The site on this EthD domain-containing protein from Alphaproteobacteria posed a mixed chemical problem. Its loops presented backbone groups and an aspartate close to a lysine, while its helical stretches mixed nonpolar and polar side chains. An antibody Fv had to cover the greasy parts and find partners for the polar groups it took out of water.

Target sequence: MTITVTVMYPNTPGSNFDLDYYLTTHKELVGKTMGSSIINMKVIKGLGTPDPDAAAPFQIMAILEFESIETLHKAMSEHSEEVLGDIPNFTDIKPIVQFSENLN

Starting Fv: VH: QVQLLQSGAELVRPGSSVKISCKASGYTFTNHDIHWVKQRPGQGLEWIGQIFTLYGFSHYNGNFRDKATLTADKSSSTAYMHLSSLTSEDSAVYFCAREGDKLRILEYWGQGTLVTVSA VL: DIQMTQSPASLSVSVGETVTITCRASENINKQLIWYQQKQGKSPQLLVYAASYLADGVPSRFSGSGSGTQYSLKINSLQSEDFGSYYCQHYKGKVMTFGAGTKLEIK

Folding the sequences together gives this model.
């Protein structure tokens, strides 16, 4: 079963997110460290909700696909310091991270 | 409620080392990182570094890279700072602090640990 | 590393006065600035984050402002419990640095 990792950055007042750094330097780092383990990677920007007066709950989400939970755990164990340690360089937001099994 | 309880005062000799503890309670230890801050008597604050409690790696202020080693024990919910090769310049109060809901914003502080380096 | 220049180093003021403390960063820190209060013999306490957001329980007589490299903490109508030391800190990037501090004393 393939595994989806969803990394969600809440849209909170007073938060900072350096999107240019994220899409260039951080994305390159993820590719160098975990790229051989990642089947697919997508970054999306929050636009809103069906309520036109409500802001999107998440300003940025990254959606990554891995071949298995074992592949994911190995990639995290080997590369977490580099990838997670880079977060202060682009944001003060604590991401919400969820591992999900693909049901299709 | 969040609490950080630090170990007691230390009186030590030059050239020795000391290990300070910071026991966390009132939350899941691995959900938040711990930072360490130095304050010499009558002086300001210096950031020493942070320990990423879930994964066990650390970032350091360059001034402390050869002085301090930060570790964490998940099973006891305790962060540690080891100070080596002590001199009188290391005499200070040392604080541990936990991030709040945002990264790098130090909302919860320990009571401080006085280290006195004396011949 | 980003250097923080905090001024003044000390102030001697009376209750009821208005006080302004400033911090200058050596480069743009994009409002990633914190103010702490430290009373003598106590741990620092969070006052302001993101340059202008008051932490929970902080009285409205405190306000933070600024952008780019220039930041200020203002205390309106100073109270007796406000005496102590104040520190700014940036949190841009991996390494954080504090300002040298401002000691606020009773005149």
């Amino acid at each position: 079963m393939t595994i989806t990792v969803t990394v969600m950055y809440p849209n909170t007042p007073g938060s900072n997110f350096d999107l240019d750094y994220y899409l260039t330097t951080h994305k390159e780092l993820v590719g160098k460290t975990m790229g051989s383990s990642i089947i697919n990677m997508k970054v999306i920007k929050g636009l809103g909700t069906p309520d036109p007066d409500a802001a999107a709950p998440f300003q940025i989400m990254a959606i990554l696909e891995f071949e298995s939970i074992e592949t994911l755990h190995k990639a995290m164990s080997e590369h977490s310091e580099e990838v997670l340690g880079d977060i202060p360089n682009f944001t003060d937001i604590k991401p919400i991270v969820q591992f999900s099994e693909n049901l299709n | 409620q969040v609490q950080l309880l630090q170990s007691g005062a230390e009186l030590v000799r030059p050239g020795s080392s000391v290990k300070i503890s910071c026991k966390a309670s009132g939350y899941t230890f691995t959900n938040h990182d711990i930072h360490w801050v130095k304050q010499r008597p009558g002086q300001g604050l210096e950031w020493i570094g942070q320990i990423f409690t879930l994964y066990g790696f650390s970032h350091y202020n360059g001034n402390f890279r050869d002085k301090a080693t930060l570790t964490a024990d998940k099973s006891s919910s305790t962060a540690y700072m080891h100070l080596s090769s002590l001199t009188s310049e290391d005499s200070a109060v040392y604080f541990c602090a936990r991030e709040g809901d945002k990264l790098r914003i130090l909302e919860y502080w320990g009571q401080g640990t006085l280290v006195t380096v004396s011949a | 590393d980003i250097q923080m220049t905090q001024s003044p180093a000390s102030l001697s003021v009376s209750v009821g006065e208005t006080v302004t403390i400033t911090c200058r960063a050596s480069e743009n820190i994009n409002k990633q600035l914190i103010w702490y209060q430290q009373k003598q013999g106590k741990s620092p306490q969070l006052l302001v984050y993101a340059a202008s957001y008051l932490a929970d329980g902080v009285p409205s007589r405190f306000s933070g402002s600024g952008s780019g490299t220039q930041y200020s903490l203002k205390i309106n109508s100073l109270q007796s419990e406000d005496f102590g030391s104040y520190y700014c800190q940036h949190y841009k990037g991996k390494v954080m640095t504090f300002g040298a501090g401002t000691k606020l004393e009773i005149k």

All structures and binding outcomes here came from computation, not experiment. Antibody residues carry H: (heavy) or L: (light), target residues have no prefix, and numbering is sequential along each chain.

## Candidate 1

H:Leu103 to Gln was combined with L:Tyr53 to Asn. The leucine, in CDR-H3, lay against Asp92, Ile93 and Lys94 and shared a backbone hydrogen bond with Asp92. The CDR-L2 tyrosine covered Pro13 and Gly14 and bonded to the Gly14 backbone.

This variant was predicted to bind far worse than the start, and could not be reliably placed on the target. Lost nonpolar packing at either position may have been responsible.

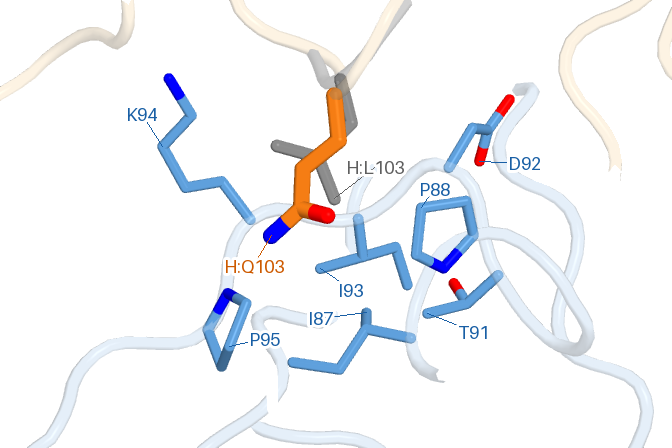
H:Leu103 to Gln near Asp92, Ile93 and Lys94, with the old side chain gray, the new one orange and target residues blue. Here and below, any dashes link polar atoms that lie close in one sampled model; only those that persist from model to model count as bonds in the text.

## Candidate 2

H:Leu103 to Asp came with L:Gly93 to Ser, at a CDR-L3 position whose backbone bonded to that of Pro88.

Predicted recognition was much poorer than in the current lead, still the starting design, and no dependable structure emerged. The new carboxylate might have repelled Asp92, or serine might have disfavored a backbone shape open to glycine.

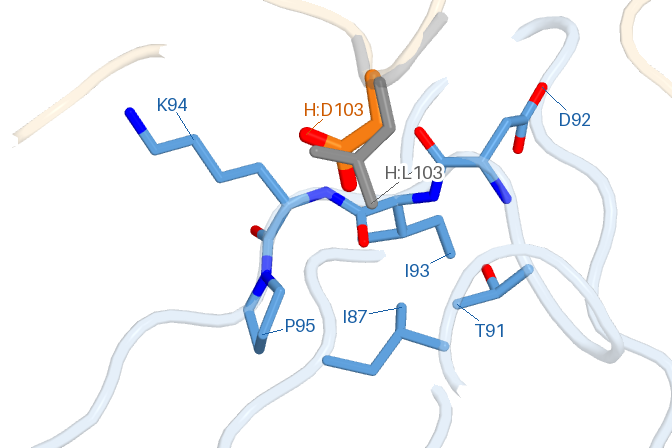
H:Leu103 to Asp, laid onto the earlier design's pose beside Asp92, Ile93 and Lys94.

## Candidate 3

H:Leu103 to Phe and L:Tyr91 to Phe altered residues touching Asp92, while L:Gly93 to Glu altered the backbone partner of Pro88.

With these substitutions, recognition was expected to deteriorate sharply. The binding geometry was too uncertain to show whether added bulk, added charge or the missing hydroxyl mattered.

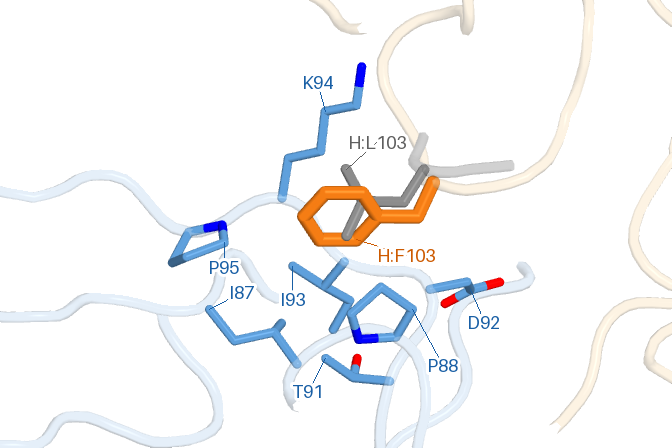
H:Leu103 to Phe, with Ile87, Asp92, Ile93 and Lys94.

## Candidate 4

H:Tyr55 to Ser and H:His59 to Gln, both in CDR-H2, accompanied H:Leu103 to Thr. The tyrosine had rested on helical Ser80 and Leu84, and the histidine on Gly85.

Modelled binding fell far below that of the current lead, with no trustworthy placement. Shrinking side chains at both the helix and the loop plausibly removed too much packing.

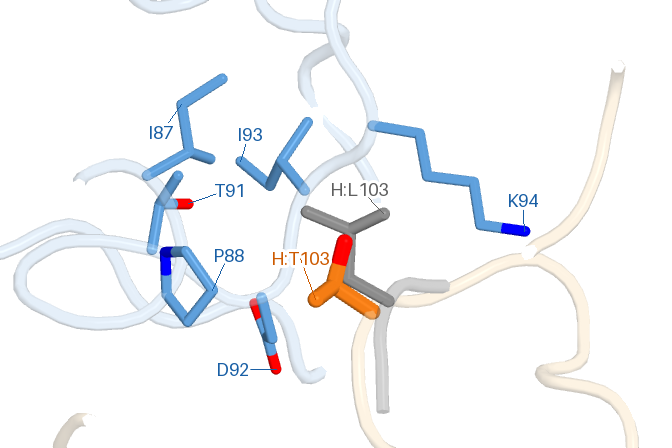
H:Leu103 to Thr, with Pro88, Asp92, Ile93 and Lys94.

## Candidate 5

H:Lys102 to Arg was paired with L:Gln32 to Met. The CDR-H3 lysine had bonded to the Pro13 backbone, and the CDR-L1 glutamine had touched Asn16.

Under this pair, predicted affinity went up, and the candidate became the current lead. Arginine bonded to the backbones of Pro13 and Gly14, lay against Ser15 and formed a salt bridge with Asp92. Methionine touched both Asn16 and Asp92. Elsewhere, L:Asn30 gained a backbone hydrogen bond to Asn16, while H:Phe57 left Leu84. Arginine's broad, hydrogen-donating head probably suited this oxygen-rich spot, though neither substitution was tested alone.

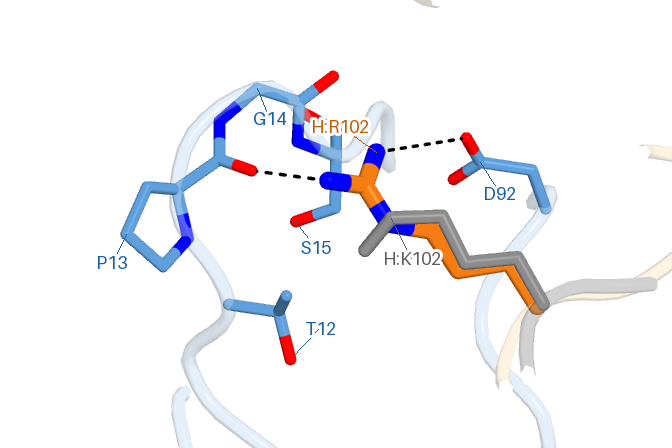
H:Lys102 to Arg, with Pro13, Gly14, Ser15 and Asp92.

## Candidate 6

H:Phe52 to Asn changed a CDR-H2 residue that had no persistent contact with the target.

This variant was predicted to bind better and was carried forward. Asparagine made no lasting contact either, but H:Tyr55 reached Met76 and H:Phe57 regained Leu84. H:His59 left Gly85, and H:Arg102 lost its packing against Asp92 while keeping the salt bridge. Removing the ring may have let its aromatic neighbors settle onto the helix.

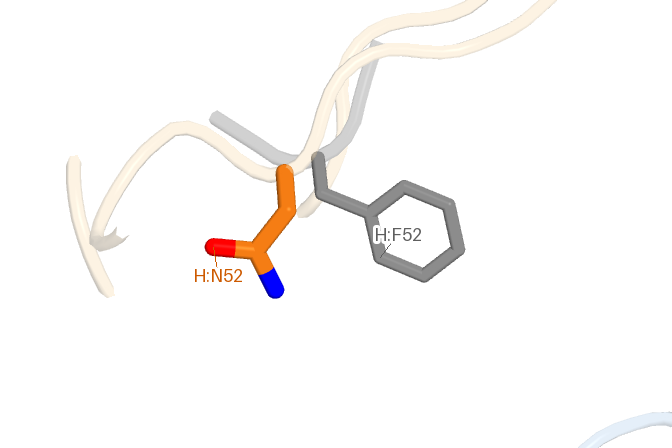
H:Phe52 to Asn, with no target residue close enough to draw.

## Candidate 7

The substitutions were H:Leu103 to Asn, H:Arg104 to Tyr and L:Asn30 to Gln. The leucine by now also touched Ile87, the arginine lay on Pro88, and L:Asn30 bonded to Asn16.

Computed recognition roughly equalled that of the current lead, which was retained. H:Asn103 only grazed the target, but H:Tyr104 covered Asp92, Ile93 and Lys94, and L:Gln30 kept the Asn16 bond. Lys94 gained a salt bridge with H:Glu99 and backbone bonds from CDR-H3, while H:Arg102 lost its bridge to Asp92. Tyrosine apparently took over the leucine's job, suggesting that covering this stretch mattered more than which residue did it.

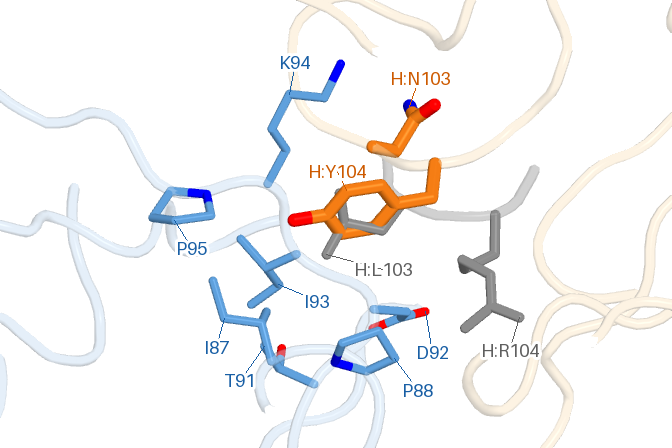
H:Leu103 to Asn and H:Arg104 to Tyr, with Pro88, Asp92, Ile93 and Lys94.

## Candidate 8

H:Tyr55 to Glu, H:Phe57 to Tyr and L:Lys94 to Arg came together. H:Tyr55 had covered Met76, Ser80 and Leu84, and H:Phe57 had covered Ser80, Glu81 and Leu84. The CDR-L3 lysine only brushed the region around Pro88.

With these changes, recognition was expected to deteriorate greatly. H:Glu55 hydrogen-bonded to Ser80 but lost the ring's packing, H:Tyr57 kept the same partners, and L:Arg94 reached Gly85 and the Glu82 backbone. CDR-L2 lost contacts with Pro13 and Gly14. The new polar bonds probably could not repay the lost packing, especially with an acid placed near Glu81.

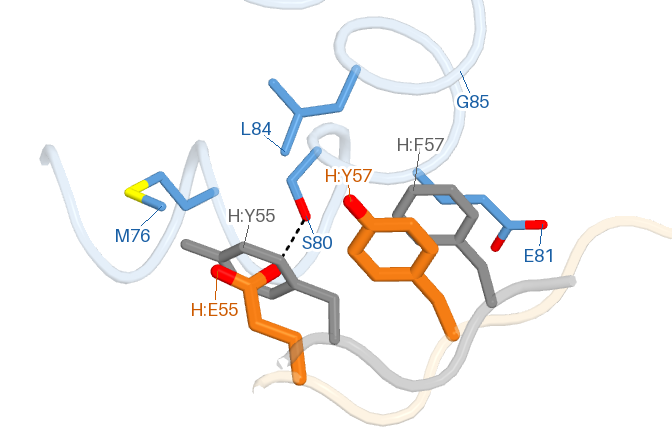
H:Phe57 to Tyr and H:Tyr55 to Glu, with Met76, Ser80, Glu81 and Leu84.

## Candidate 9

H:Phe57 to Tyr, facing the helix, was joined by H:Leu103 to Asp, facing Ile87 and the stretch from Asp92 to Lys94.

Modelled binding dropped steeply against the current lead. Tyrosine kept the helix contacts and added Gly85. Aspartate preserved the backbone bond to Asp92 and formed a salt bridge with Lys94, yet no longer packed against Ile87, Asp92 or Ile93. That trade was the likelier cost, although the tyrosine was never tested alone.

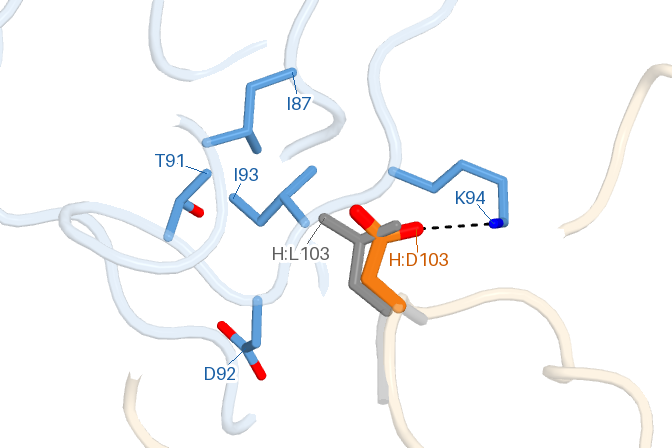
H:Leu103 to Asp, with Ile87, Asp92, Ile93 and Lys94.

## Candidate 10

H:Glu99 to Asp shortened a CDR-H3 acid that lacked a consistent target contact.

Under this substitution, predicted affinity held about steady, and the current lead stayed. Aspartate formed a salt bridge with Lys94, and H:His59 returned to Gly85. The attraction may have only just offset the cost of stripping water from both charges.

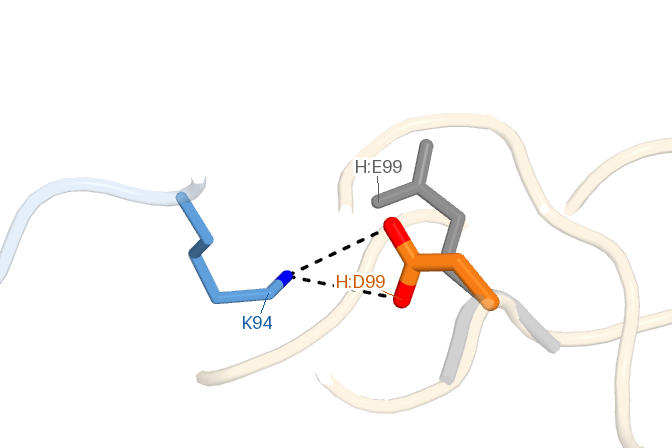
H:Glu99 to Asp, with Lys94.

## Candidate 11

H:Glu99 to Asp was combined with L:Tyr91 to His and L:Met96 to Phe, the latter two in CDR-L3. Of the old residues, only the tyrosine steadily touched the target, at Asp92.

This variant was predicted to bind better and became the current lead. H:Asp99 bridged to Lys94, L:His91 stayed against Asp92, and L:Phe96 made no regular contact. H:Gly100 and H:Arg102 gained backbone bonds to Lys94, the arginine gave up Ser15 and its Asp92 bridge, and H:Leu103 exchanged Ile87 for Thr12. Since the aspartate alone had been neutral, one or both light-chain substitutions probably contributed, perhaps by repositioning CDR-H3.

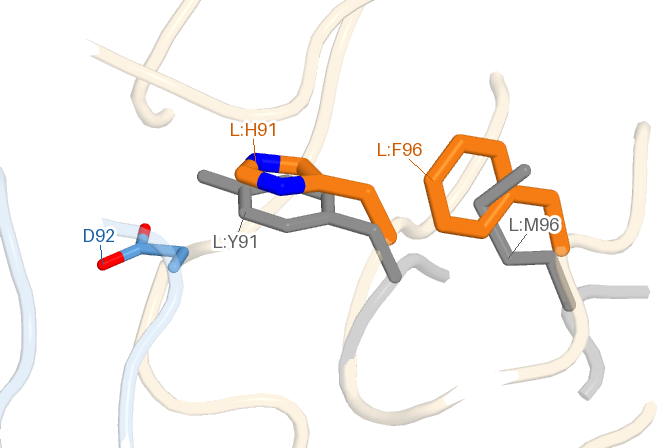
L:Tyr91 to His and L:Met96 to Phe, with Asp92.

## Candidate 12

L:His91 to Arg put a longer, positive side chain where histidine touched Asp92.

Predicted recognition was far poorer than in the current lead. Arginine kept that contact and bonded to the backbones of Pro88 and Thr91, but the antibody shifted. H:Tyr55 lost Met76 and Ser80, and H:Phe57 lost Ser80. Accommodating arginine seemingly pulled CDR-H2 partly off the helix.

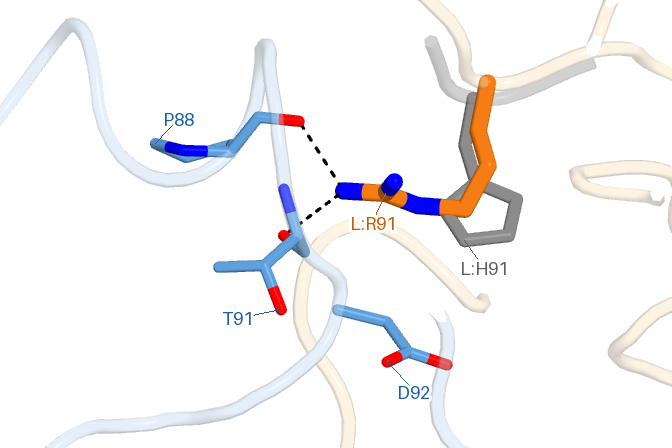
L:His91 to Arg near Pro88, Thr91 and Asp92, with the old binder laid onto the new pose.

## Candidate 13

H:Tyr55 to Pro, H:Gly100 to Phe and L:Tyr53 to Lys replaced, respectively, a ring on the helix, a backbone partner of Lys94, and the ring over Pro13 and Gly14.

With all three made, recognition was expected to deteriorate severely. No reliable complex was available to explain why, but removing both rings and restricting the backbone were plausible costs.

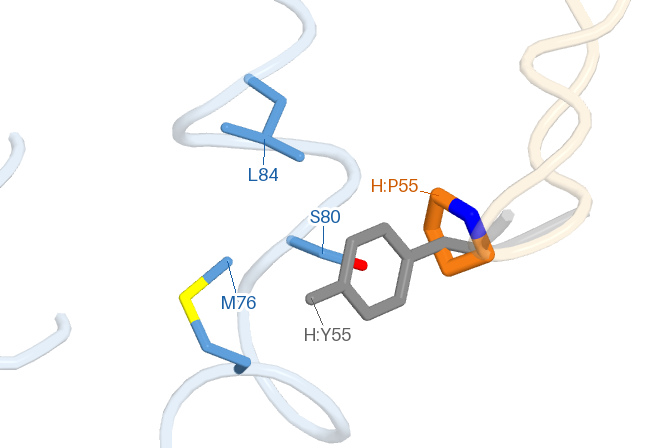
H:Tyr55 to Pro, laid onto the earlier design's pose beside Met76, Ser80 and Leu84.

## Candidate 14

H:Asp101 to Ser removed a CDR-H3 charge that only skimmed Lys94.

Computed binding was about level with the current lead, so the substitution was not kept. Serine touched Lys94 just as lightly, suggesting that this charge contributed little.

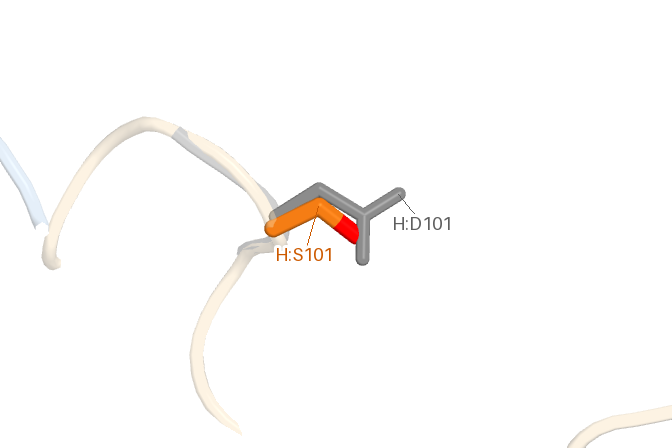
H:Asp101 to Ser, with no target residue near enough to draw.

## Candidate 15

H:Tyr55 to Val, H:Asp99 to Phe and H:Arg102 to Tyr were made together. The old tyrosine covered the helix, the aspartate paired with Lys94, and the arginine touched Thr12 and shared a backbone bond with Lys94.

Under these substitutions, predicted affinity went down sharply, and the antibody's placement was uncertain. Losing helix coverage along with the charged partner of Lys94 may have been the cause.

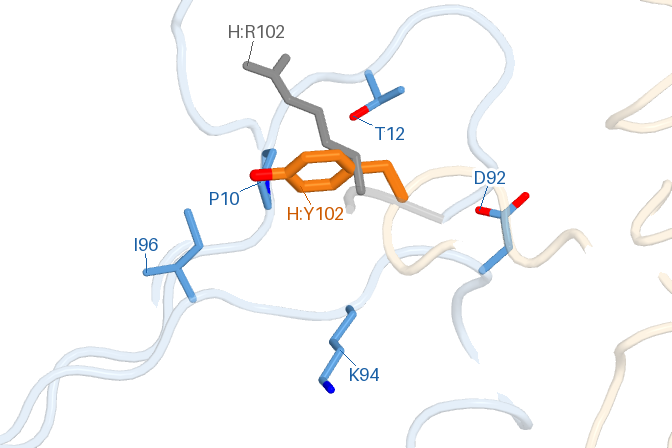
H:Arg102 to Tyr, with Thr12, Asp92 and Lys94.

## The resulting design

Candidate 11 was the best overall, with a confidently modelled interface and far better predicted binding than the start. It carried H:Phe52 to Asn, H:Glu99 to Asp, H:Lys102 to Arg, L:Gln32 to Met, L:Tyr91 to His and L:Met96 to Phe.

Final Fv: VH: QVQLLQSGAELVRPGSSVKISCKASGYTFTNHDIHWVKQRPGQGLEWIGQINTLYGFSHYNGNFRDKATLTADKSSSTAYMHLSSLTSEDSAVYFCARDGDRLRILEYWGQGTLVTVSA VL: DIQMTQSPASLSVSVGETVTITCRASENINKMLIWYQQKQGKSPQLLVYAASYLADGVPSRFSGSGSGTQYSLKINSLQSEDFGSYYCQHHKGKVFTFGAGTKLEIK

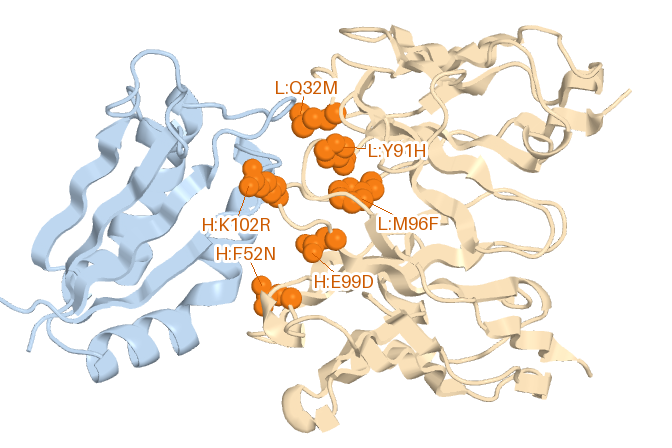
The whole final complex, with the target pale blue, the binder pale orange and side chains that differ from the start as orange spheres.

The predictions favored aromatic rings at H:55 and H:57 against the helix around Ser80 and Leu84, with a smaller, polar asparagine nearby at H:52. Around Asp92 and Ile93 they favored uncharged packing from H:Leu103, whose replacement was tolerated only when H:Tyr104 covered that stretch.

The preferred design met Lys94 with H:Asp99 and CDR-H3 backbone bonds, including one from H:Arg102. It set L:Met32 and L:His91 against Asp92 and kept L:Tyr53 over Pro13 and Gly14, although support for these choices came mostly from combined substitutions.

The predictions argued against arginine at L:91, and against combinations that put an acid at H:55 or H:103 or otherwise removed the H:55 ring. On this target, a new hydrogen bond or salt bridge was generally a poor predicted exchange for established packing.